# Exploring a nanobody's interface with PaaZ

The starting design was a 119-residue nanobody that sat against the bifunctional protein PaaZ, meeting a loop-rich surface with all three of its binding loops (CDRs) and a little of its framework. All structures and binding effects here were computed rather than measured, and could be mistaken.

Target sequence: MVKSASRTITEADIVNFSALTWDHNPLHTNEEFAKTTPHGERIAHGALTFAYSVGLMNMLRRGEGTVIAYAGINVKYTAPVHPGDTIHCVCTVTDKKETKKADRGLIFQKVDVVNQNGVTVVEEECTLMVRRMPAQ

Starting nanobody: EVQLVESGGGLVQPGGSLRLSCAASGFTVNDKLMSWVRQAPGKGLEWVSYIEPQSSRINYADSVKGRFTISRDNSKNTLYLQMNSLRAEDTASYYCARYDVGLSTYDVWGQGTLVTVSS

A model of the two together, with the target as the first chain:
């Protein structure tokens, strides 16, 4: 089990992500609308939180083995992310498998994105293709 | 088999109090975003109260703020709504519901319990 660094999700992150992705759903963009929802304010896009988790995980892996590719990711959004929430990733390797190519393998990971209150906001099941260390 | 079962509704005078219960089975209520939603006779659905996983955030509709309290008992896997200072406009069927964050909608509903506030 490994933890990433933390990152605070700000209103600016949400505005920029909406502009970047063209996801202008009023849940993320219209405060008067968002006040009428159970959330009580605008919330981050689920996809924003997932995208930021990829960056946090990449920072965690910097300087160690090389991720060649994300072979697959299954993502489930489990709680809202509010402006000002601080998130980090908790990663557990769940399996490893050989491939036909000797220079690479598959790693299966569970990644939980967790806020400042210990609440999981995103659950991820990741399959990564990585370079293998040479046999000794 | 995921289920929500509400109880505790009934007839009460204005100014009175009631406590609604919502027993959950098939999932852990503390891990989920849960809401109370009500429907007055002949009207649409109105969310009343909401609680995020681990009780990390709690919110109320302005119409009930200060009078209603949402809580849960994790040992009984049960959600509660304490309703105080009841008014005639609180007359409705009250539903316990689980909110699916990814779908932005309620995915599991109870059958409802009727609350009637009349003099």
């Amino acid at each position: 089990m490994v933890k990433s660094a933390s990152r605070t999700i700000t209103e600016a992150d949400i505005v920029n992500f909406s502009a970047l992705t063209w996801d202008h759903n009023p849940l993320h963009t219209n405060e008067e609308f968002a006040k009428t929802t159970p959330h009580g304010e605008r919330i981050a896009h689920g996809a924003l939180t997932f995208a930021y988790s990829v960056g946090l995980m990449n920072m965690l892996r910097r300087g160690e083995g090389t991720v060649i590719a994300y072979a697959g990711i299954n993502v489930k959004y489990t709680a809202p992310v509010h402006p000002g929430d601080t998130i980090h990733c908790v990663c557990t390797v769940t399996d490893k498998k050989e491939t036909k190519k000797a220079d690479r393998g598959l790693i299966f990971q569970k990644v939980d994105v967790v806020n400042q209150n210990g609440v999981t906001v995103v659950e991820e099941e990741c399959t990564l293709m990585v370079r293998r260390m040479p046999a000794q | 088999e995921v289920q929500l079962v509400e109880s505790g509704g009934g007839l009460v005078q204005p100014g009175g109090s009631l406590r609604l219960s919502c027993a959950a089975s098939g999932f852990t209520v503390n891990d989920k975003l849960m809401s109370w939603v009500r429907q007055a006779p002949g009207k649409g659905l109105e969310w009343v109260s909401y609680i995020e996983p681990q009780s990390s955030r709690i919110n109320y509709a302005d119409s009930v703020k200060g009078r209603f309290t949402i809580s849960r008992d994790n040992s009984k896997n049960t959600l509660y709504l304490q309703m105080n200072s009841l008014r005639a406009e609180d007359t409705a069927s009250y539903y316990c519901a689980r909110y699916d964050v990814g779908l932005s909608t309620y995915d599991v509903w109870g059958q409802g319990t009727l609350v009637t506030v009349s003099s």

Numbering runs sequentially along each chain, without an antibody scheme. CDR2 supplied much of the interface, spanning target residues from P38 and H39 through P80 and H82 to V119. CDR1 reached the target's P80, CDR3 lay along its Y77–A79 stretch, and framework residue W47 met its T36–P38 segment. Each trial was compared with the current lead, initially this design.

## Trial 1: V101→R

In CDR3, V101 rested against target Y77, T78 and A79. With arginine there, the nanobody was predicted to bind far worse than the current lead. It could not be placed confidently on the target, perhaps because a long, charged side chain did not suit a site occupied by compact, nonpolar valine.

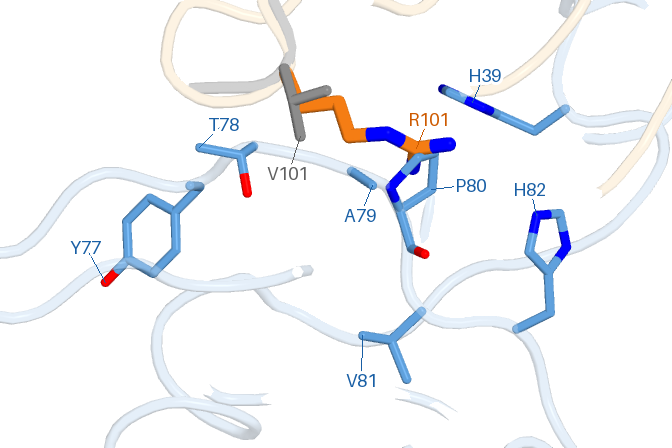
V101→R laid onto the earlier design's pose, with the old side chain gray, the new one orange, and target residues including Y77, T78 and A79 blue. In every panel, a dashed line is a polar contact in that particular model; the description keeps to bonds found in a majority of the models.

## Trial 2: N59→F

CDR2's N59 donated a hydrogen bond to the backbone of target P38. After its substitution with phenylalanine, predicted binding fell sharply. No reliable complex emerged. Phenylalanine cannot make that bond, and its ring may also have crowded the target loop.

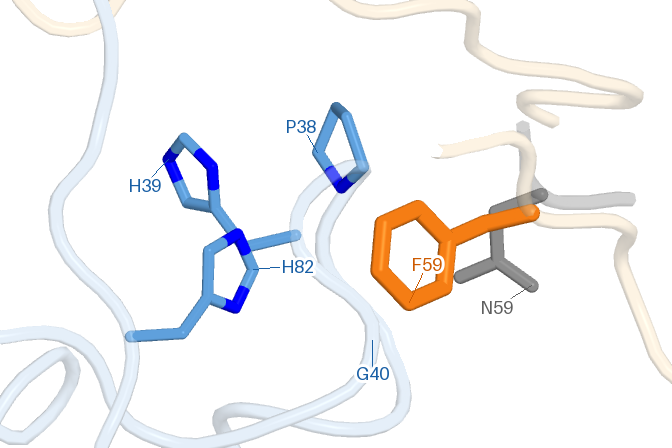
N59→F beside target P38, H39, G40 and H82.

## Trial 3: V29→L

V29, in CDR1, had no lasting contact with PaaZ. With leucine in place, the modelled binder appeared to roughly match the current lead. Leucine did not engage the target either, which probably explains the indifference, although binder E52 picked up packing against target H82. The substitution was not kept.

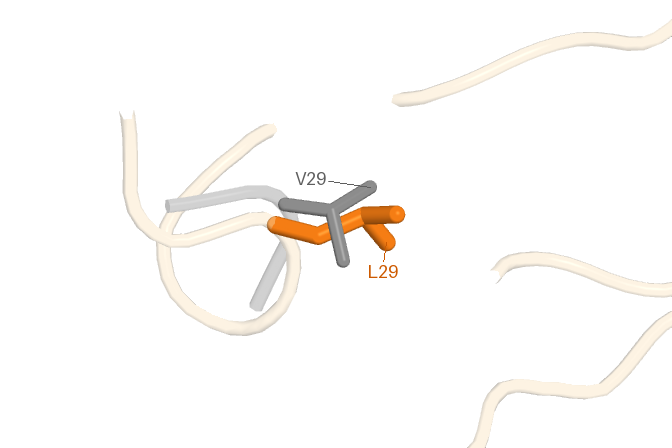
V29→L, with no target residue near enough to be drawn.

## Trial 4: K32→W

CDR1's K32 also lacked a regular partner on the target. Tryptophan there made the nanobody a much poorer predicted binder than the current lead. Its position on PaaZ became uncertain. The bulky ring may have been hard to accommodate, but the contacts did not explain the result.

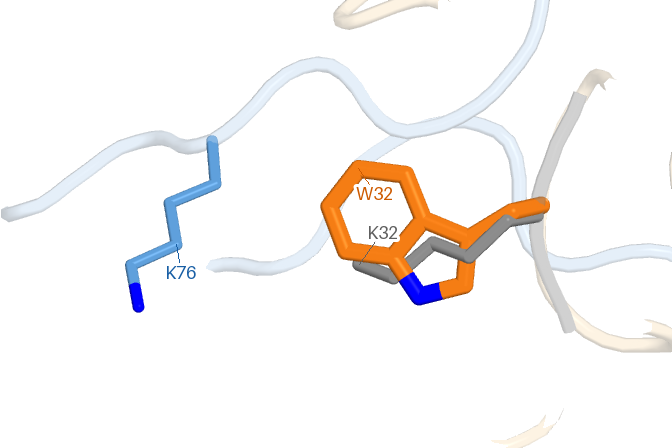
K32→W near target K76.

## Trial 5: S56→L

S56, in CDR2, sat against target N117. Modelling suggested that, with leucine in its place, the binder lost much of its affinity. No dependable binding arrangement was found, possibly because a larger, greasy side chain fitted badly beside the polar asparagine.

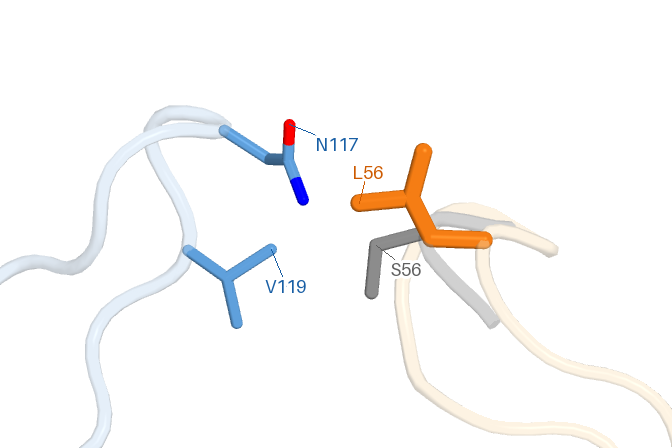
S56→L with target N117 and V119.

## Trial 6: R57→E

CDR2's R57 lay against target H82, hydrogen-bonded to it, and formed a salt bridge with target D85. Switching to glutamate made the computed interaction far weaker. The variant had no convincing placement, and the charge reversal probably turned attraction to the target's aspartate into repulsion.

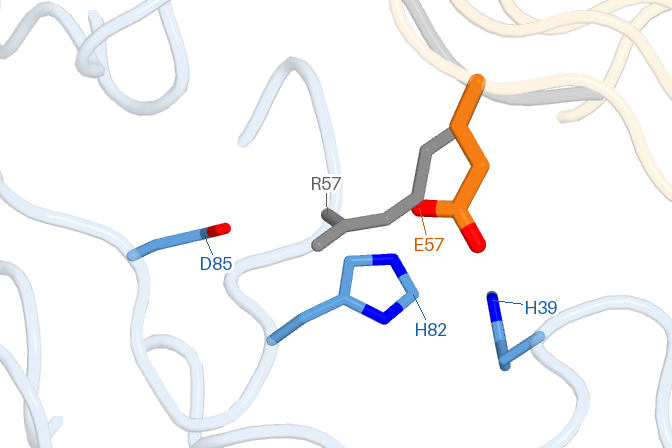
R57→E laid onto the earlier design's pose, with target H39, H82 and D85.

## Trial 7: P53→V, R57→G, V101→K and S104→T

In CDR2, P53 touched target A79 and V119, while R57 engaged target H82 and D85. In CDR3, V101 lined target Y77–A79 and S104 grazed target L27. With all four substituted, the design was expected to bind far worse than the current lead.

The complex could not be modelled with confidence. Removing arginine at 57 and putting a charge at 101 echoed earlier trials, but no single substitution could be blamed.

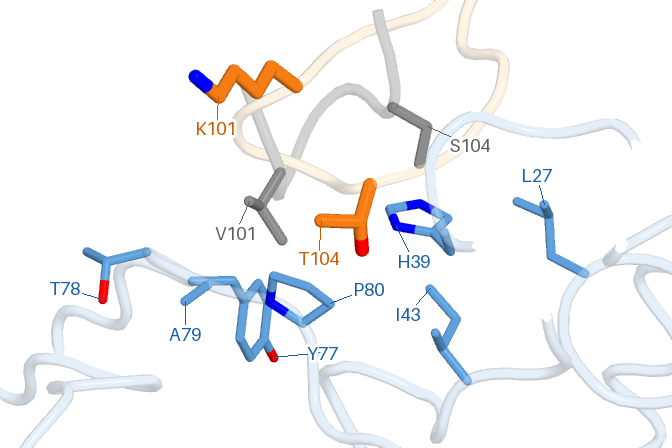
V101→K and S104→T among target residues including L27, Y77, T78 and A79.

## Trial 8: K32→Y, Y50→W, Y99→L and G102→F

CDR2's Y50 leaned on target P38 and H39 and hydrogen-bonded to the latter. CDR3's Y99 also met that histidine, its G102 brushed target Y77, and CDR1's K32 had no steady partner. After these substitutions, predicted binding was greatly reduced.

The nanobody's placement was again unresolved. Added aromatic bulk might have crowded the interface, though the individual effects could not be separated.

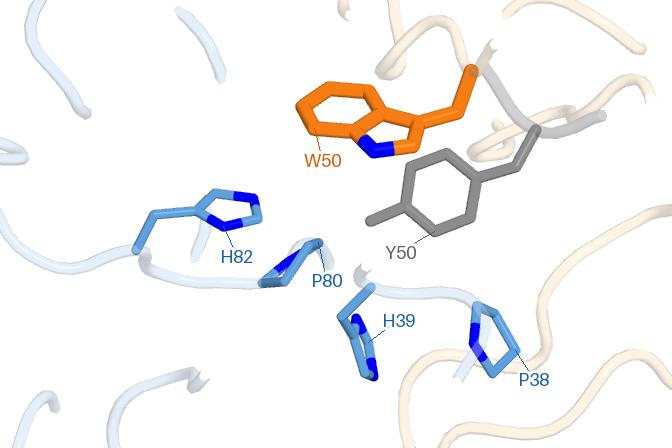
Y50→W with target P38, H39, P80 and H82.

## Trial 9: S104→G

CDR3's S104 only skimmed target L27. With glycine there, the binder appeared to be about level with the current lead in predicted affinity. Glycine made no consistent contact, suggesting that serine had contributed little. The starting design remained the current lead.

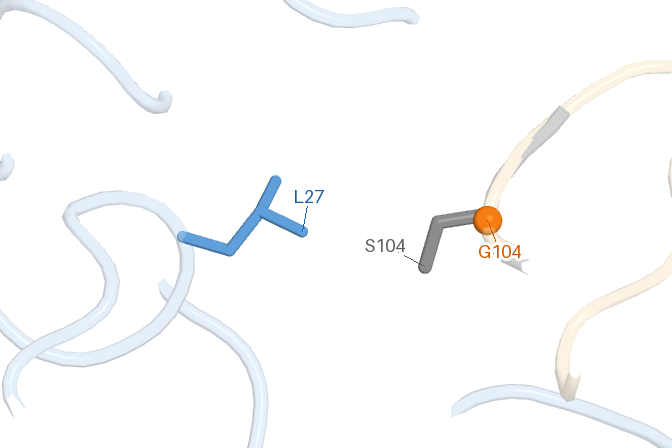
S104→G beside target L27.

## Trial 10: K32→Y, L33→V, Y99→V and Y106→F

In CDR1, L33 rested on target P80 and K32 had no regular contact. In CDR3, Y99 met target H39 and Y106 just reached target P38. Together, the substitutions made the nanobody a poorer predicted binder.

Binder V33 only brushed target T78 and P80, and the other new residues made no lasting contact, although binder V101 gained packing against P80. Losing the aromatic contact with target H39 was a plausible cost, but this trial did not isolate it.

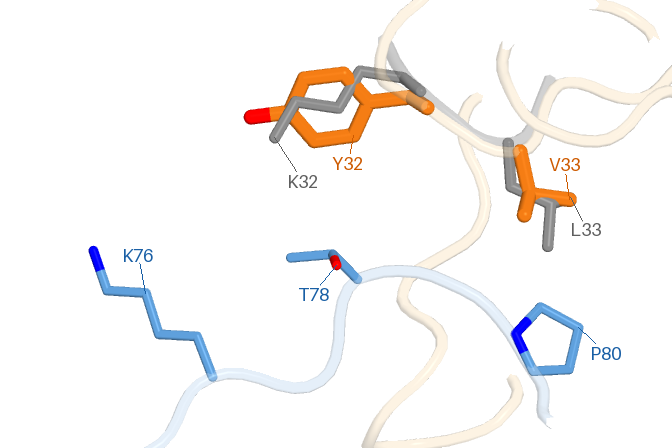
L33→V and K32→Y with target K76, T78 and P80.

## Trial 11: P53→I

CDR2's P53 nestled against target A79 and V119. Modelling suggested that the binder lost affinity when it became isoleucine. The new residue kept V119 but not A79, and neighbouring binder Q54 lost its own contact with V119. Proline's rigid ring may have shaped the loop to fit this surface.

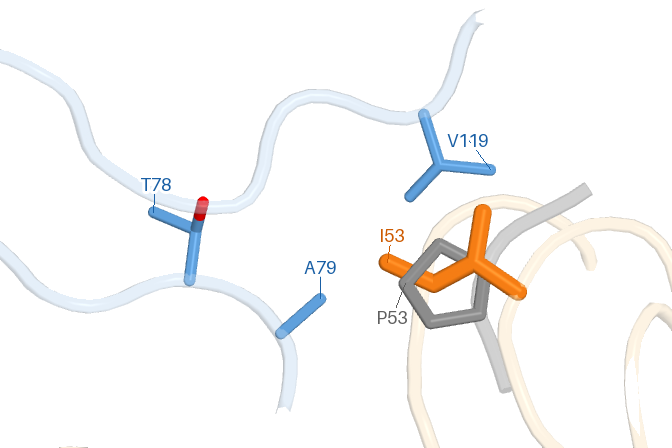
P53→I with target T78, A79 and V119.

## Trial 12: Y50→F

This substitution removed the hydroxyl from CDR2's Y50, which lay against target P38 and H39 and hydrogen-bonded to H39. Relative to the current lead, it made the predicted interaction stronger.

The ring kept both partners without the bond. Elsewhere, binder L33 gained contact with target A79, while binder R57 lost its hydrogen bond to target H82. Burying a hydroxyl means stripping away water, a cost that tyrosine's bond may not have repaid. This variant became the current lead.

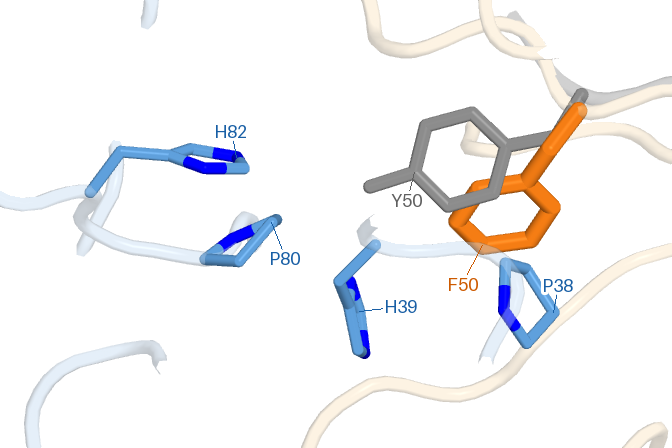
Y50→F with target P38, H39, P80 and H82.

## Trial 13: L33→P

In the current lead, CDR1's L33 contacted target A79 and P80. With proline there, the nanobody was predicted to bind better.

Proline itself only grazed target T78 and P80, so the benefit was probably indirect. Binder Y99 settled against target H39 and gained a hydrogen bond to it, while binder K32 no longer sat near the like-charged target K76. Proline may have adjusted how the loops lay. It was carried forward with Y50→F.

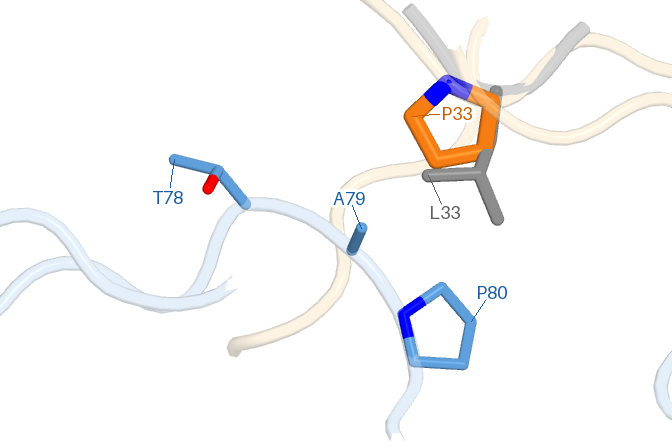
L33→P with target T78, A79 and P80.

## Trial 14: N30→D, Q54→L, L103→S and S104→Y

CDR2's Q54 touched target V119, and CDR3's S104 lightly met target L27. Neither N30 in CDR1 nor L103 in CDR3 had a steady partner. After all four substitutions, predicted binding improved.

Binder L54 covered target G118 and V119, while binder Y104 lay against target L27 and hydrogen-bonded to H28 beside it. The binder's D30 and S103 remained unengaged, but its F50 and V101 gained packing against target P80, and its E52 against target H82. Broader nonpolar contact and the new bond plausibly helped, though no substitution could be credited alone. All four joined the current lead.

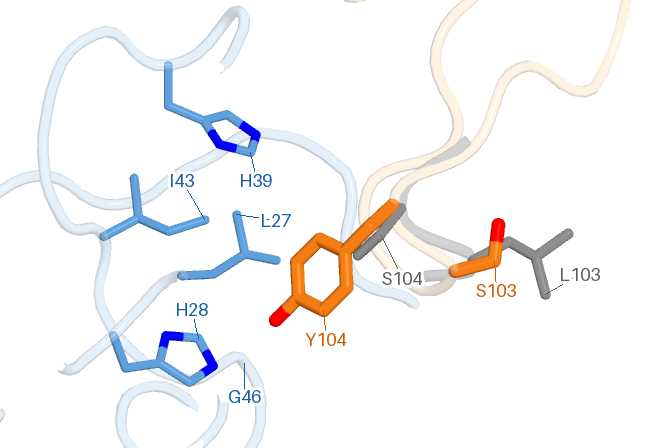
S104→Y and L103→S with target L27, H28, H39, I43 and G46.

## Trial 15: Y99→S

CDR3's Y99 rested against target H39 and hydrogen-bonded to it. With serine in place, the modelled binder appeared to underperform the current lead. Serine made no sustained contact, probably being too short to reach the histidine, and extra packing of binder Y104 against target H28 did not compensate. Tyrosine was retained.

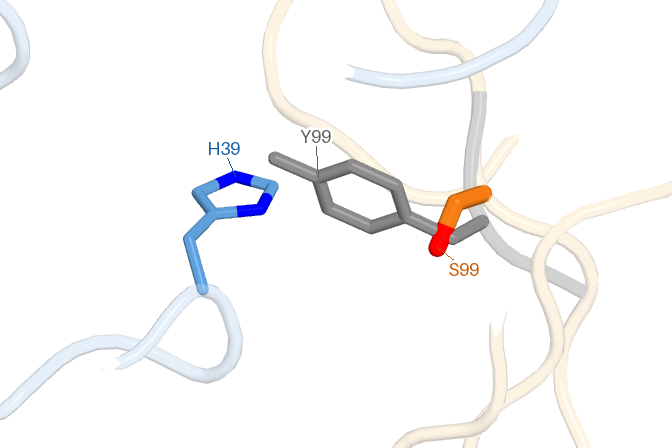
Y99→S beside target H39.

## The final design

The best design came from trial 14 and carried N30→D, L33→P, Y50→F, Q54→L, L103→S and S104→Y. It was predicted to bind far better than the start, with a confidently modelled interface.

Final nanobody: EVQLVESGGGLVQPGGSLRLSCAASGFTVDDKPMSWVRQAPGKGLEWVSFIEPLSSRINYADSVKGRFTISRDNSKNTLYLQMNSLRAEDTASYYCARYDVGSYTYDVWGQGTLVTVSS

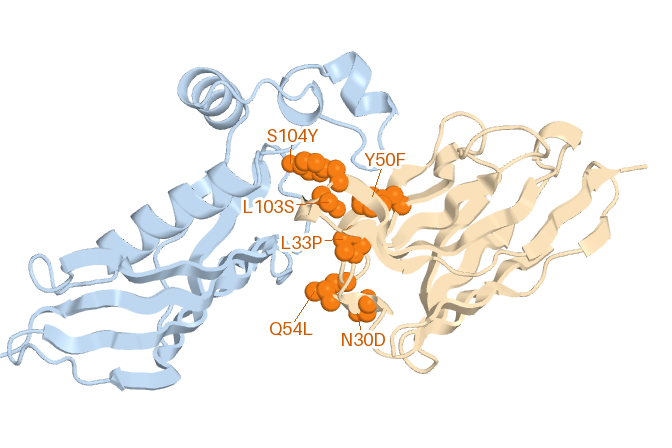
The final complex, with the target pale blue, the binder pale orange, and side chains that differ from the start as orange spheres.

## What PaaZ wants from a binder

Around target P38 and H39, the predictions favored aromatic binder residues: W47, a plain phenyl ring at 50, and a hydrogen-bonding tyrosine at 99, with N59 bonding to the target backbone. Along target Y77–P80, they favored the binder's compact, nonpolar V101 and P53. Binder E52 and R57 supplied charged side chains beside target H82, and in the final design the arginine's salt bridge went to target E41.

Proline at binder position 33 seemed to help indirectly. Leucine at 54, facing target V119, and tyrosine at 104, facing target L27 and H28, extended the interface, though they were favored only as part of a group.

On the binder, the predictions argued against positive charge at 101, negative charge at 57, bulky hydrophobic residues at 56 or 59, tryptophan at 32, isoleucine at 53, and a short side chain at 99.